Interviewer: How does a small helical binder cover a site where exposed tryptophans and leucines lie beside charged side chains? The target is UPF0102 protein SAMN05444581_101258 from Hyphomicrobiales.

Target sequence: MNVRRKPWLESDLKSPRSAPPRDRRKAHLRGLVAERLAVAALRLKGYRILASRYAIRGGEIDIVARRGDTIAFVEVKTRSTLDEARTAIGALKRRRMSRAARIWLASHPWAAPLTFRGDAIYLAPWTWPRHEISAVELDLG

Starting 65-residue minibinder: MKPEDVLDILARHARALPPEEGMEFAESLARKNFSSEKTIKLLLEEAEYFLEFQEFYKEEEEAAQ

Computed backbone of the complex, before any changes:
């Protein structure tokens, strides 16, 4: 198989019961492809990906990326239109991102002298991903 | 022409195309406008994921009919 055309469902194996509902599997695969698309968009802009799907108790960050002296903590948002994707990131999500970013920074002391930013990438059908720098105000202490 | 402009053109044209034709269009357009193999490779990787992402919405449009 030389060409990857569609994502494969890992849960389509020999386990007929307990399989996730089809809608949840499709949403999961869409999330994986959305993350890969966001990663590719960042790499085209010269970012190096430091972590993806970074999760801790009480927080998560979709992508941690670096370009030059800046580390971006990136949220990937998907909606049916770009206008819906740009819906404001709520206070709860900002707190969860902030918590994860603080813990990531504590785990990577080499990053202390760098600049930190909270960004968003908005994905919608048939619209190129929109990377909004500083879309999320993070509380890093 | 910036890489983002090429991909915007792809987005406008690829909706009516099968994915393989969309990628052929993307490669032709990228090579016409850029000479850096690094830039072309990154652009085509993004185009591939962009088209793959769109397949989920094509399926939703078909199911809604």
């Amino acid at each position: 198989m030389n060409v990857r055309r569609k994502p494969w469902l890992e849960s389509d194996l020999k386990s007929p019961r307990s399989a996730p509902p089809r809608d949840r599997r499709k949403a999961h695969l869409r999330g994986l492809v959305a993350e890969r698309l966001a990663v590719a968009a960042l790499r085209l802009k010269g970012y190096r990906i430091l972590a993806s799907r970074y999760a801790i108790r009480g927080g998560e960050i979709d992508i941690v990326a670096r370009r030059g002296d800046t580390i971006a903590f990136v949220e990937v948002k998907t909606r049916s239109t770009l206008d819906e994707a740009r819906t404001a990131i709520g206070a709860l999500k900002r707190r969860r991102m902030s918590r994860a970013a603080r813990i990531w920074l504590a785990s990577h002391p080499w990053a202390a002298p760098l600049t930190f930013r909270g960004d968003a990438i908005y994905l919608a059908p048939w619209t190129w991903p929109r990377h909004e720098i500083s879309a999320v105000e993070l509380d890093l202490g | 022409m910036k890489p983002e402009d090429v991909l915007d053109i792809l987005a406008r044209h690829a909706r009516a195309l099968p994915p393989e034709e969309g990628m052929e269009f993307a490669e032709s357009l990228a090579r016409k406008n850029f000479s850096s193999e690094k830039t072309i490779k990154l652009l085509l990787e993004e185009a591939e994921y962009f088209l793959e992402f769109q397949e989920f919405y094509k399926e939703e449009e078909e199911a809604a009919q």

Designer: It has to suit both a helical face and a tryptophan-bearing loop. Every structure and binding outcome here comes from computation, not experiment.

Interviewer: In the model, does mutating binder Asp8 to Leu and Tyr57 to Phe tighten or loosen the complex?

Designer: Neither appreciably, so the start remains the current lead. In helix 1, Leu8 loses aspartate's glancing contact with target Trp128. In helix 3, Phe57 keeps target Pro125 and adds Arg30.

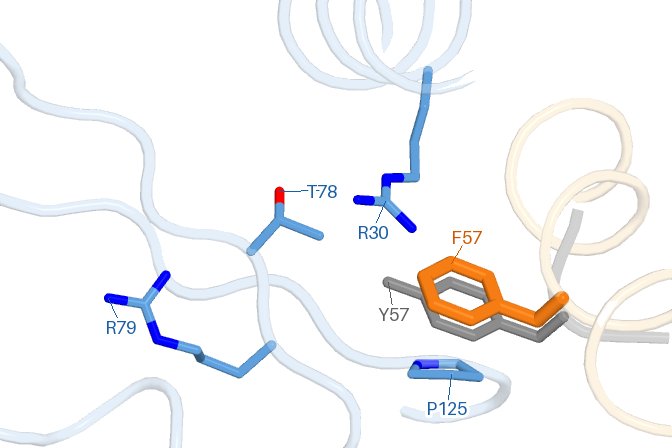
Tyr57 to Phe near target Arg30 and Pro125, with the old side chain gray, the new orange and target residues blue. These views use one predicted model apiece and draw its polar contacts as dashes; only those that persist from model to model count as bonds in the text.

Interviewer: Does Asp8 to Lys reduce the binder's hold?

Designer: No, the predicted hold becomes far firmer, making this the current lead. Lys8 rests against target Trp128, which aspartate only grazes. A long, positive side chain plausibly suits that electron-rich ring.

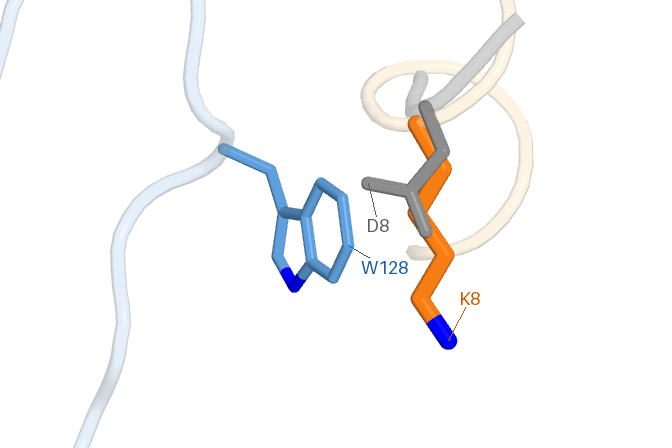
Asp8 to Lys beside target Trp128.

Interviewer: Is Tyr57 to Asp expected to enhance or reduce affinity?

Designer: It is expected to reduce it. Asp57 still meets target Pro125 and turns the Arg30 contact into a salt bridge, which may not repay the loss of nonpolar surface.

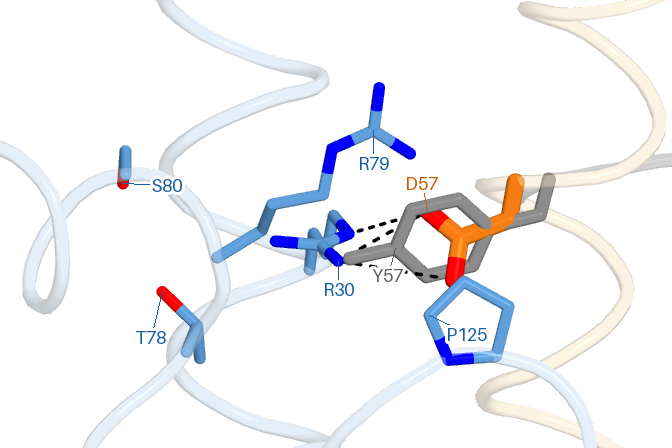
Tyr57 to Asp near target Arg30 and Pro125.

Interviewer: Is Phe56 to Trp beneficial for engaging the target?

Designer: No, it is predicted to be very detrimental. This helix 3 phenylalanine covers target Lys26, Leu29, Arg30 and Val33. Tryptophan loses Val33, suggesting that the larger ring fits poorly.

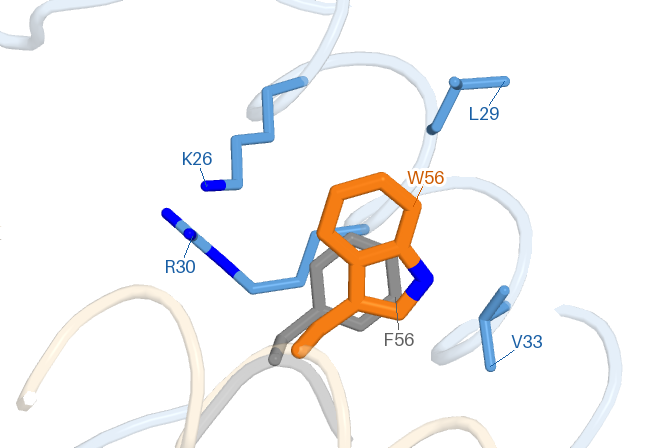
Phe56 to Trp among target Lys26, Leu29, Arg30 and Val33.

Interviewer: Does Glu46 to Ile tighten or loosen the complex?

Designer: It loosens the modelled complex greatly. From helix 3, glutamate touches target Ala40 and Ala41, while isoleucine touches Ala40 and Leu44. That nonpolar pairing looks reasonable, so the contacts don't explain the loss.

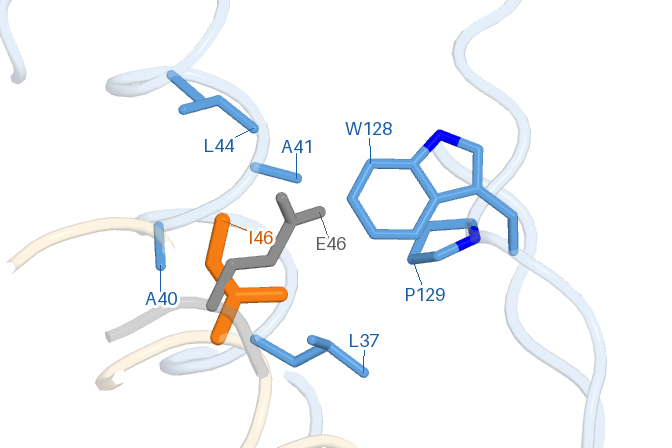
Glu46 to Ile near target Ala40, Ala41 and Leu44.

Interviewer: Does Leu42 to Tyr weaken the hold?

Designer: Yes, the predicted hold drops sharply. Leucine, in helix 3, lies against target Arg43 and Leu44, but tyrosine keeps only Leu44. Binder Glu45 also loses its salt bridge to target Arg43, perhaps because the ring shifts the binder.

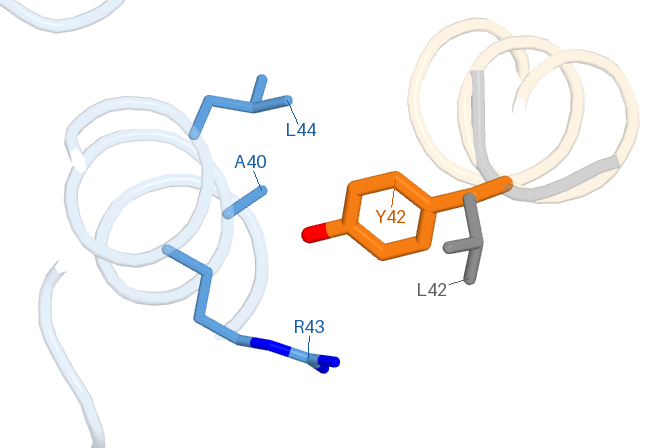
Leu42 to Tyr near target Arg43 and Leu44, with the old binder overlaid on the new pose.

Interviewer: Should Glu46 to Lys raise or lower affinity?

Designer: Expected affinity is far lower. Glutamate sits against target Ala40 and Ala41, but the lysine variant cannot be placed reliably, so no contacts explain the result.

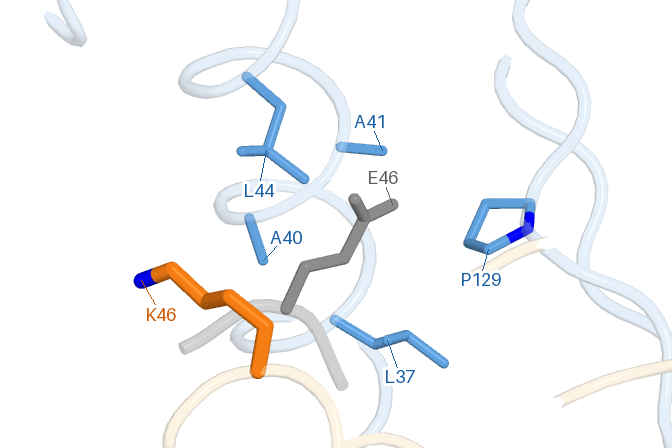
Glu46 to Lys near target Leu37, Ala40 and Ala41.

Interviewer: Can Arg15 to Gly be regarded as beneficial?

Designer: No, predicted binding suffers badly. Arginine leans on target Trp126, which glycine hardly reaches, and binder Leu51 loses that ring too. Glycine may also destabilize helix 1.

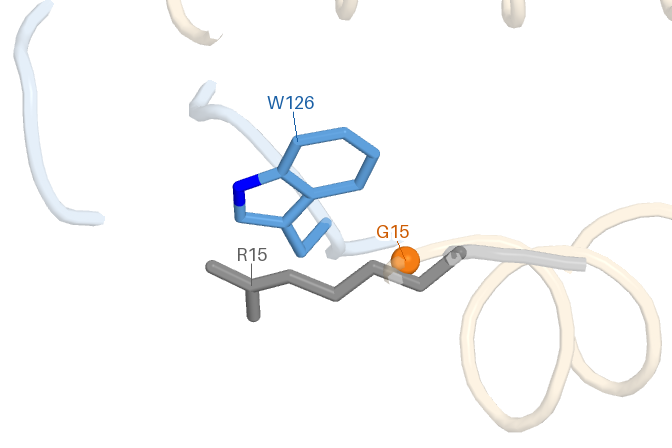
Arg15 to Gly beside target Trp126.

Interviewer: Do Lys8 to Glu and Phe53 to Tyr together tighten or loosen the complex?

Designer: The modelled complex is much looser. Glu8 still touches target Trp128, with the charge reversed. In helix 3, Phe53 nestles among target Arg30, Ala34, Leu37, Thr78, Leu123 and Ala124, whereas tyrosine meets only Val33 and Leu37. Its hydroxyl may be hard to bury, but either mutation could be responsible.

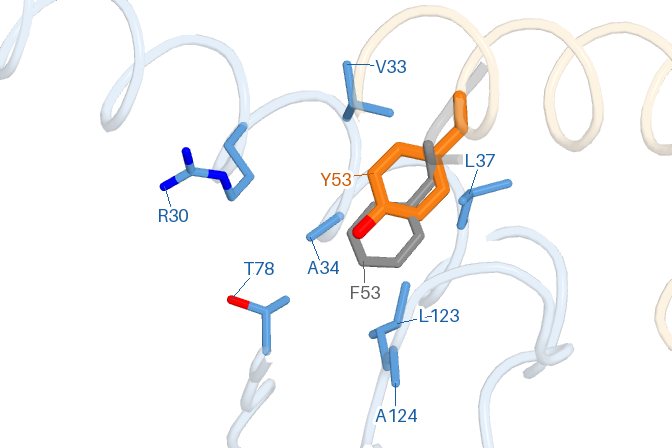
Phe53 to Tyr near target Val33, Ala34, Leu37 and Leu123.

Interviewer: Does Arg15 to Phe reduce the hold?

Designer: Yes, severely in the prediction. Phenylalanine keeps the contact with target Trp126, but binder Phe50 and Leu51 lose theirs. Taken with glycine, this suggests that arginine's charge or flexible reach matters.

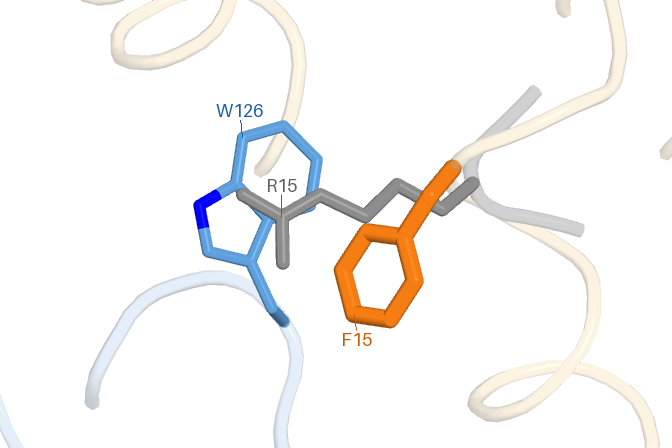
Arg15 to Phe beside target Trp126.

Interviewer: Is Lys58 to Arg expected to enhance or reduce affinity?

Designer: It is expected to enhance it, and joins Lys8 in the current lead. Both side chains meet target Trp126 from helix 3, but arginine's flat, charged end may suit the ring better. Binder Ala14 now touches that tryptophan, and binder Glu61 hydrogen-bonds to it.

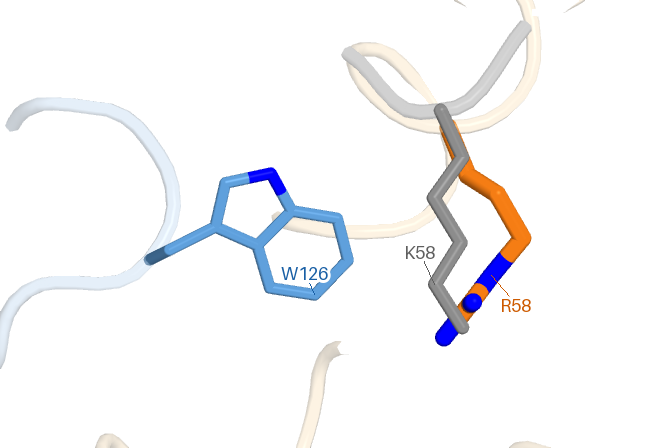
Lys58 to Arg beside target Trp126.

Interviewer: Does Glu46 to Ser with Tyr49 to Ile benefit engagement?

Designer: Yes, predicted binding improves, and both enter the current lead. Ser46 gives up glutamate's packing on target Ala40 and Ala41 and only brushes the surface. Ile49, a turn along helix 3, keeps tyrosine's contacts with target Arg36 and Leu37. Binder Glu4 gains a hydrogen bond to target Trp128. Neither mutation can take the credit alone.

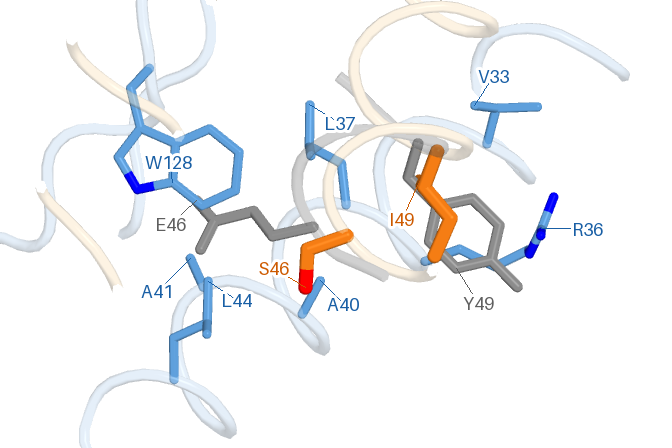
Glu46 to Ser and Tyr49 to Ile near target Arg36, Leu37, Ala40 and Trp128.

Interviewer: Does Glu61 to Asp tighten or loosen the complex?

Designer: Neither; the modelled complex holds about as well, and the current lead stays. The shorter helix 3 side chain loses the hydrogen bond to target Trp126, suggesting that this bond contributes little.

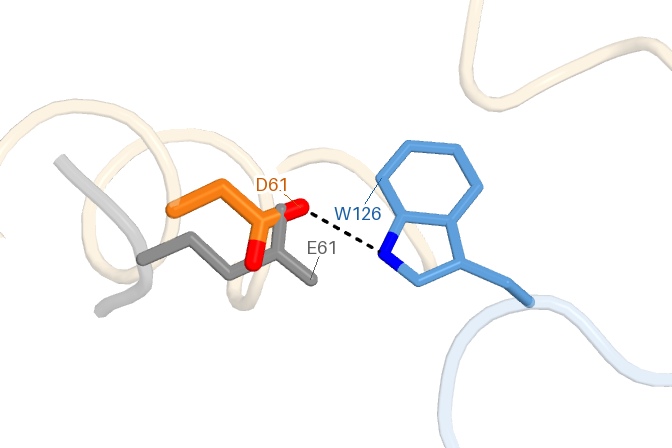
Glu61 to Asp beside target Trp126.

Interviewer: Does Gln54 to Met weaken the hold?

Designer: No, the predicted hold is essentially unaffected, so Gln54 stays in helix 3. Methionine loses the hydrogen bond to target Trp126's backbone, but still touches that residue and adds target Pro125, possibly an even trade.

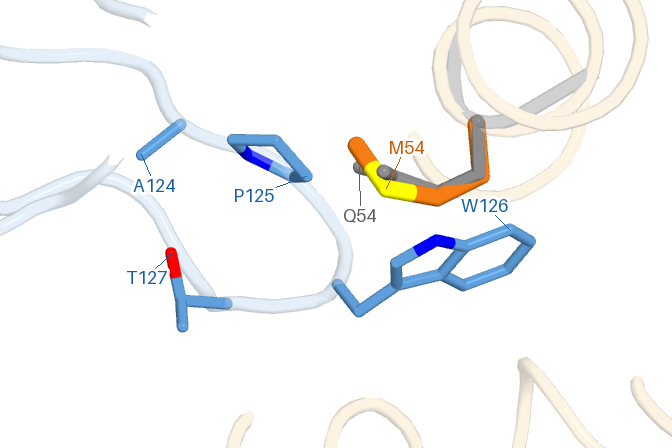
Gln54 to Met near target Pro125 and Trp126, with the old binder overlaid on the new pose.

Interviewer: Should Ala11 to Ile with Phe56 to Trp raise or lower affinity?

Designer: Expected affinity falls steeply. In helix 1, position 11 switches from target Thr127 to Trp128. Trp56 loses target Lys26, and binder Arg58 leaves target Trp126. As with Phe56 to Trp alone, binder Phe53 loses target Arg30, so I suspect the larger ring, though Ile11 may contribute.

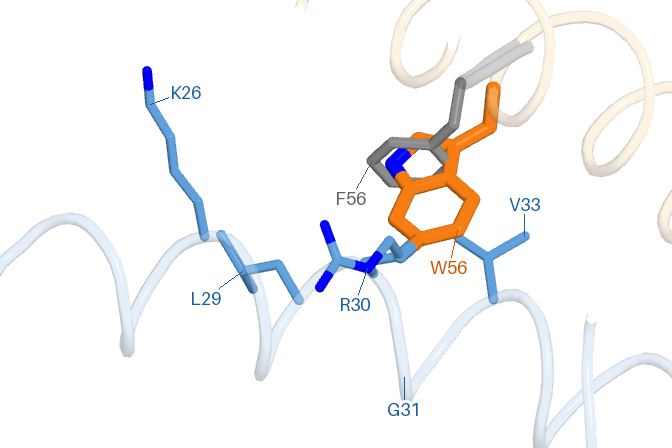
Phe56 to Trp near target Lys26, Leu29, Arg30 and Val33.

Interviewer: Is Glu59 to Asn beneficial?

Designer: It is predicted to be inconsequential, and isn't kept. The salt bridge from helix 3 to target Lys26 disappears, and asparagine finds no lasting partner. Competition from water may make that bridge worth little.

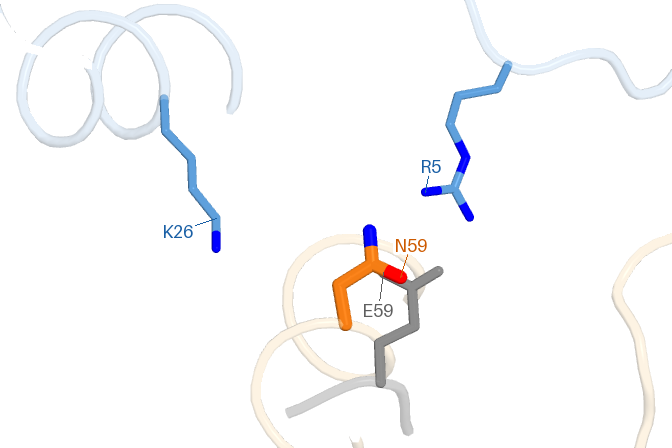
Glu59 to Asn near target Arg5 and Lys26.

Interviewer: Do Gln54 to Met and Tyr57 to Val tighten or loosen the complex?

Designer: Neither noticeably in the model, so the current lead stands. Met54 again trades its hydrogen bond for packing, while Val57 keeps target Pro125 and adds Trp126. In this pairing, a ring at 57 seems dispensable.

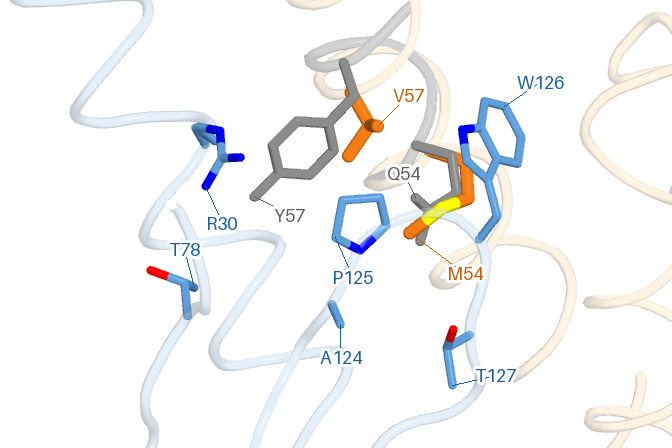
Gln54 to Met and Tyr57 to Val near target Pro125 and Trp126.

Interviewer: Which variant ranks highest overall?

Designer: The one combining Asp8 to Lys, Glu46 to Ser, Tyr49 to Ile and Lys58 to Arg. Its predicted binding is far better than the start's, and its interface is modelled with confidence.

Final sequence: MKPEDVLKILARHARALPPEEGMEFAESLARKNFSSEKTIKLLLESAEIFLEFQEFYREEEEAAQ

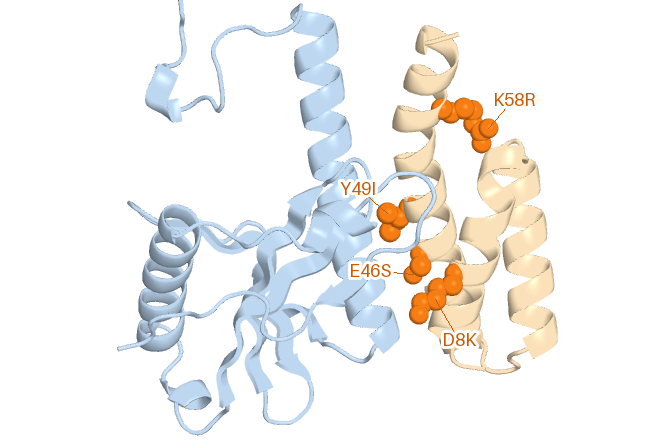
The whole final complex, with the target pale blue, the binder pale orange and side chains that differ from the start as orange spheres.

Interviewer: What does this target want from a binder?

Designer: At the target's loop, the predictions favor long, positive side chains: binder Lys8 against target Trp128, and binder Arg15 and Arg58 against target Trp126. Along the target's helix, they favor closely fitted nonpolar groups, namely binder Leu42, Phe56 and probably Phe53, along with Ser46 and Ile49 as a pair. Binder positions 54, 59 and 61 can each lose a polar contact at little predicted cost, and 57 appears to prefer some nonpolar surface.

They disfavor bigger rings at binder positions 42 and 56, isoleucine or lysine at 46, glycine or phenylalanine at 15, aspartate at 57, and Glu8 combined with Tyr53.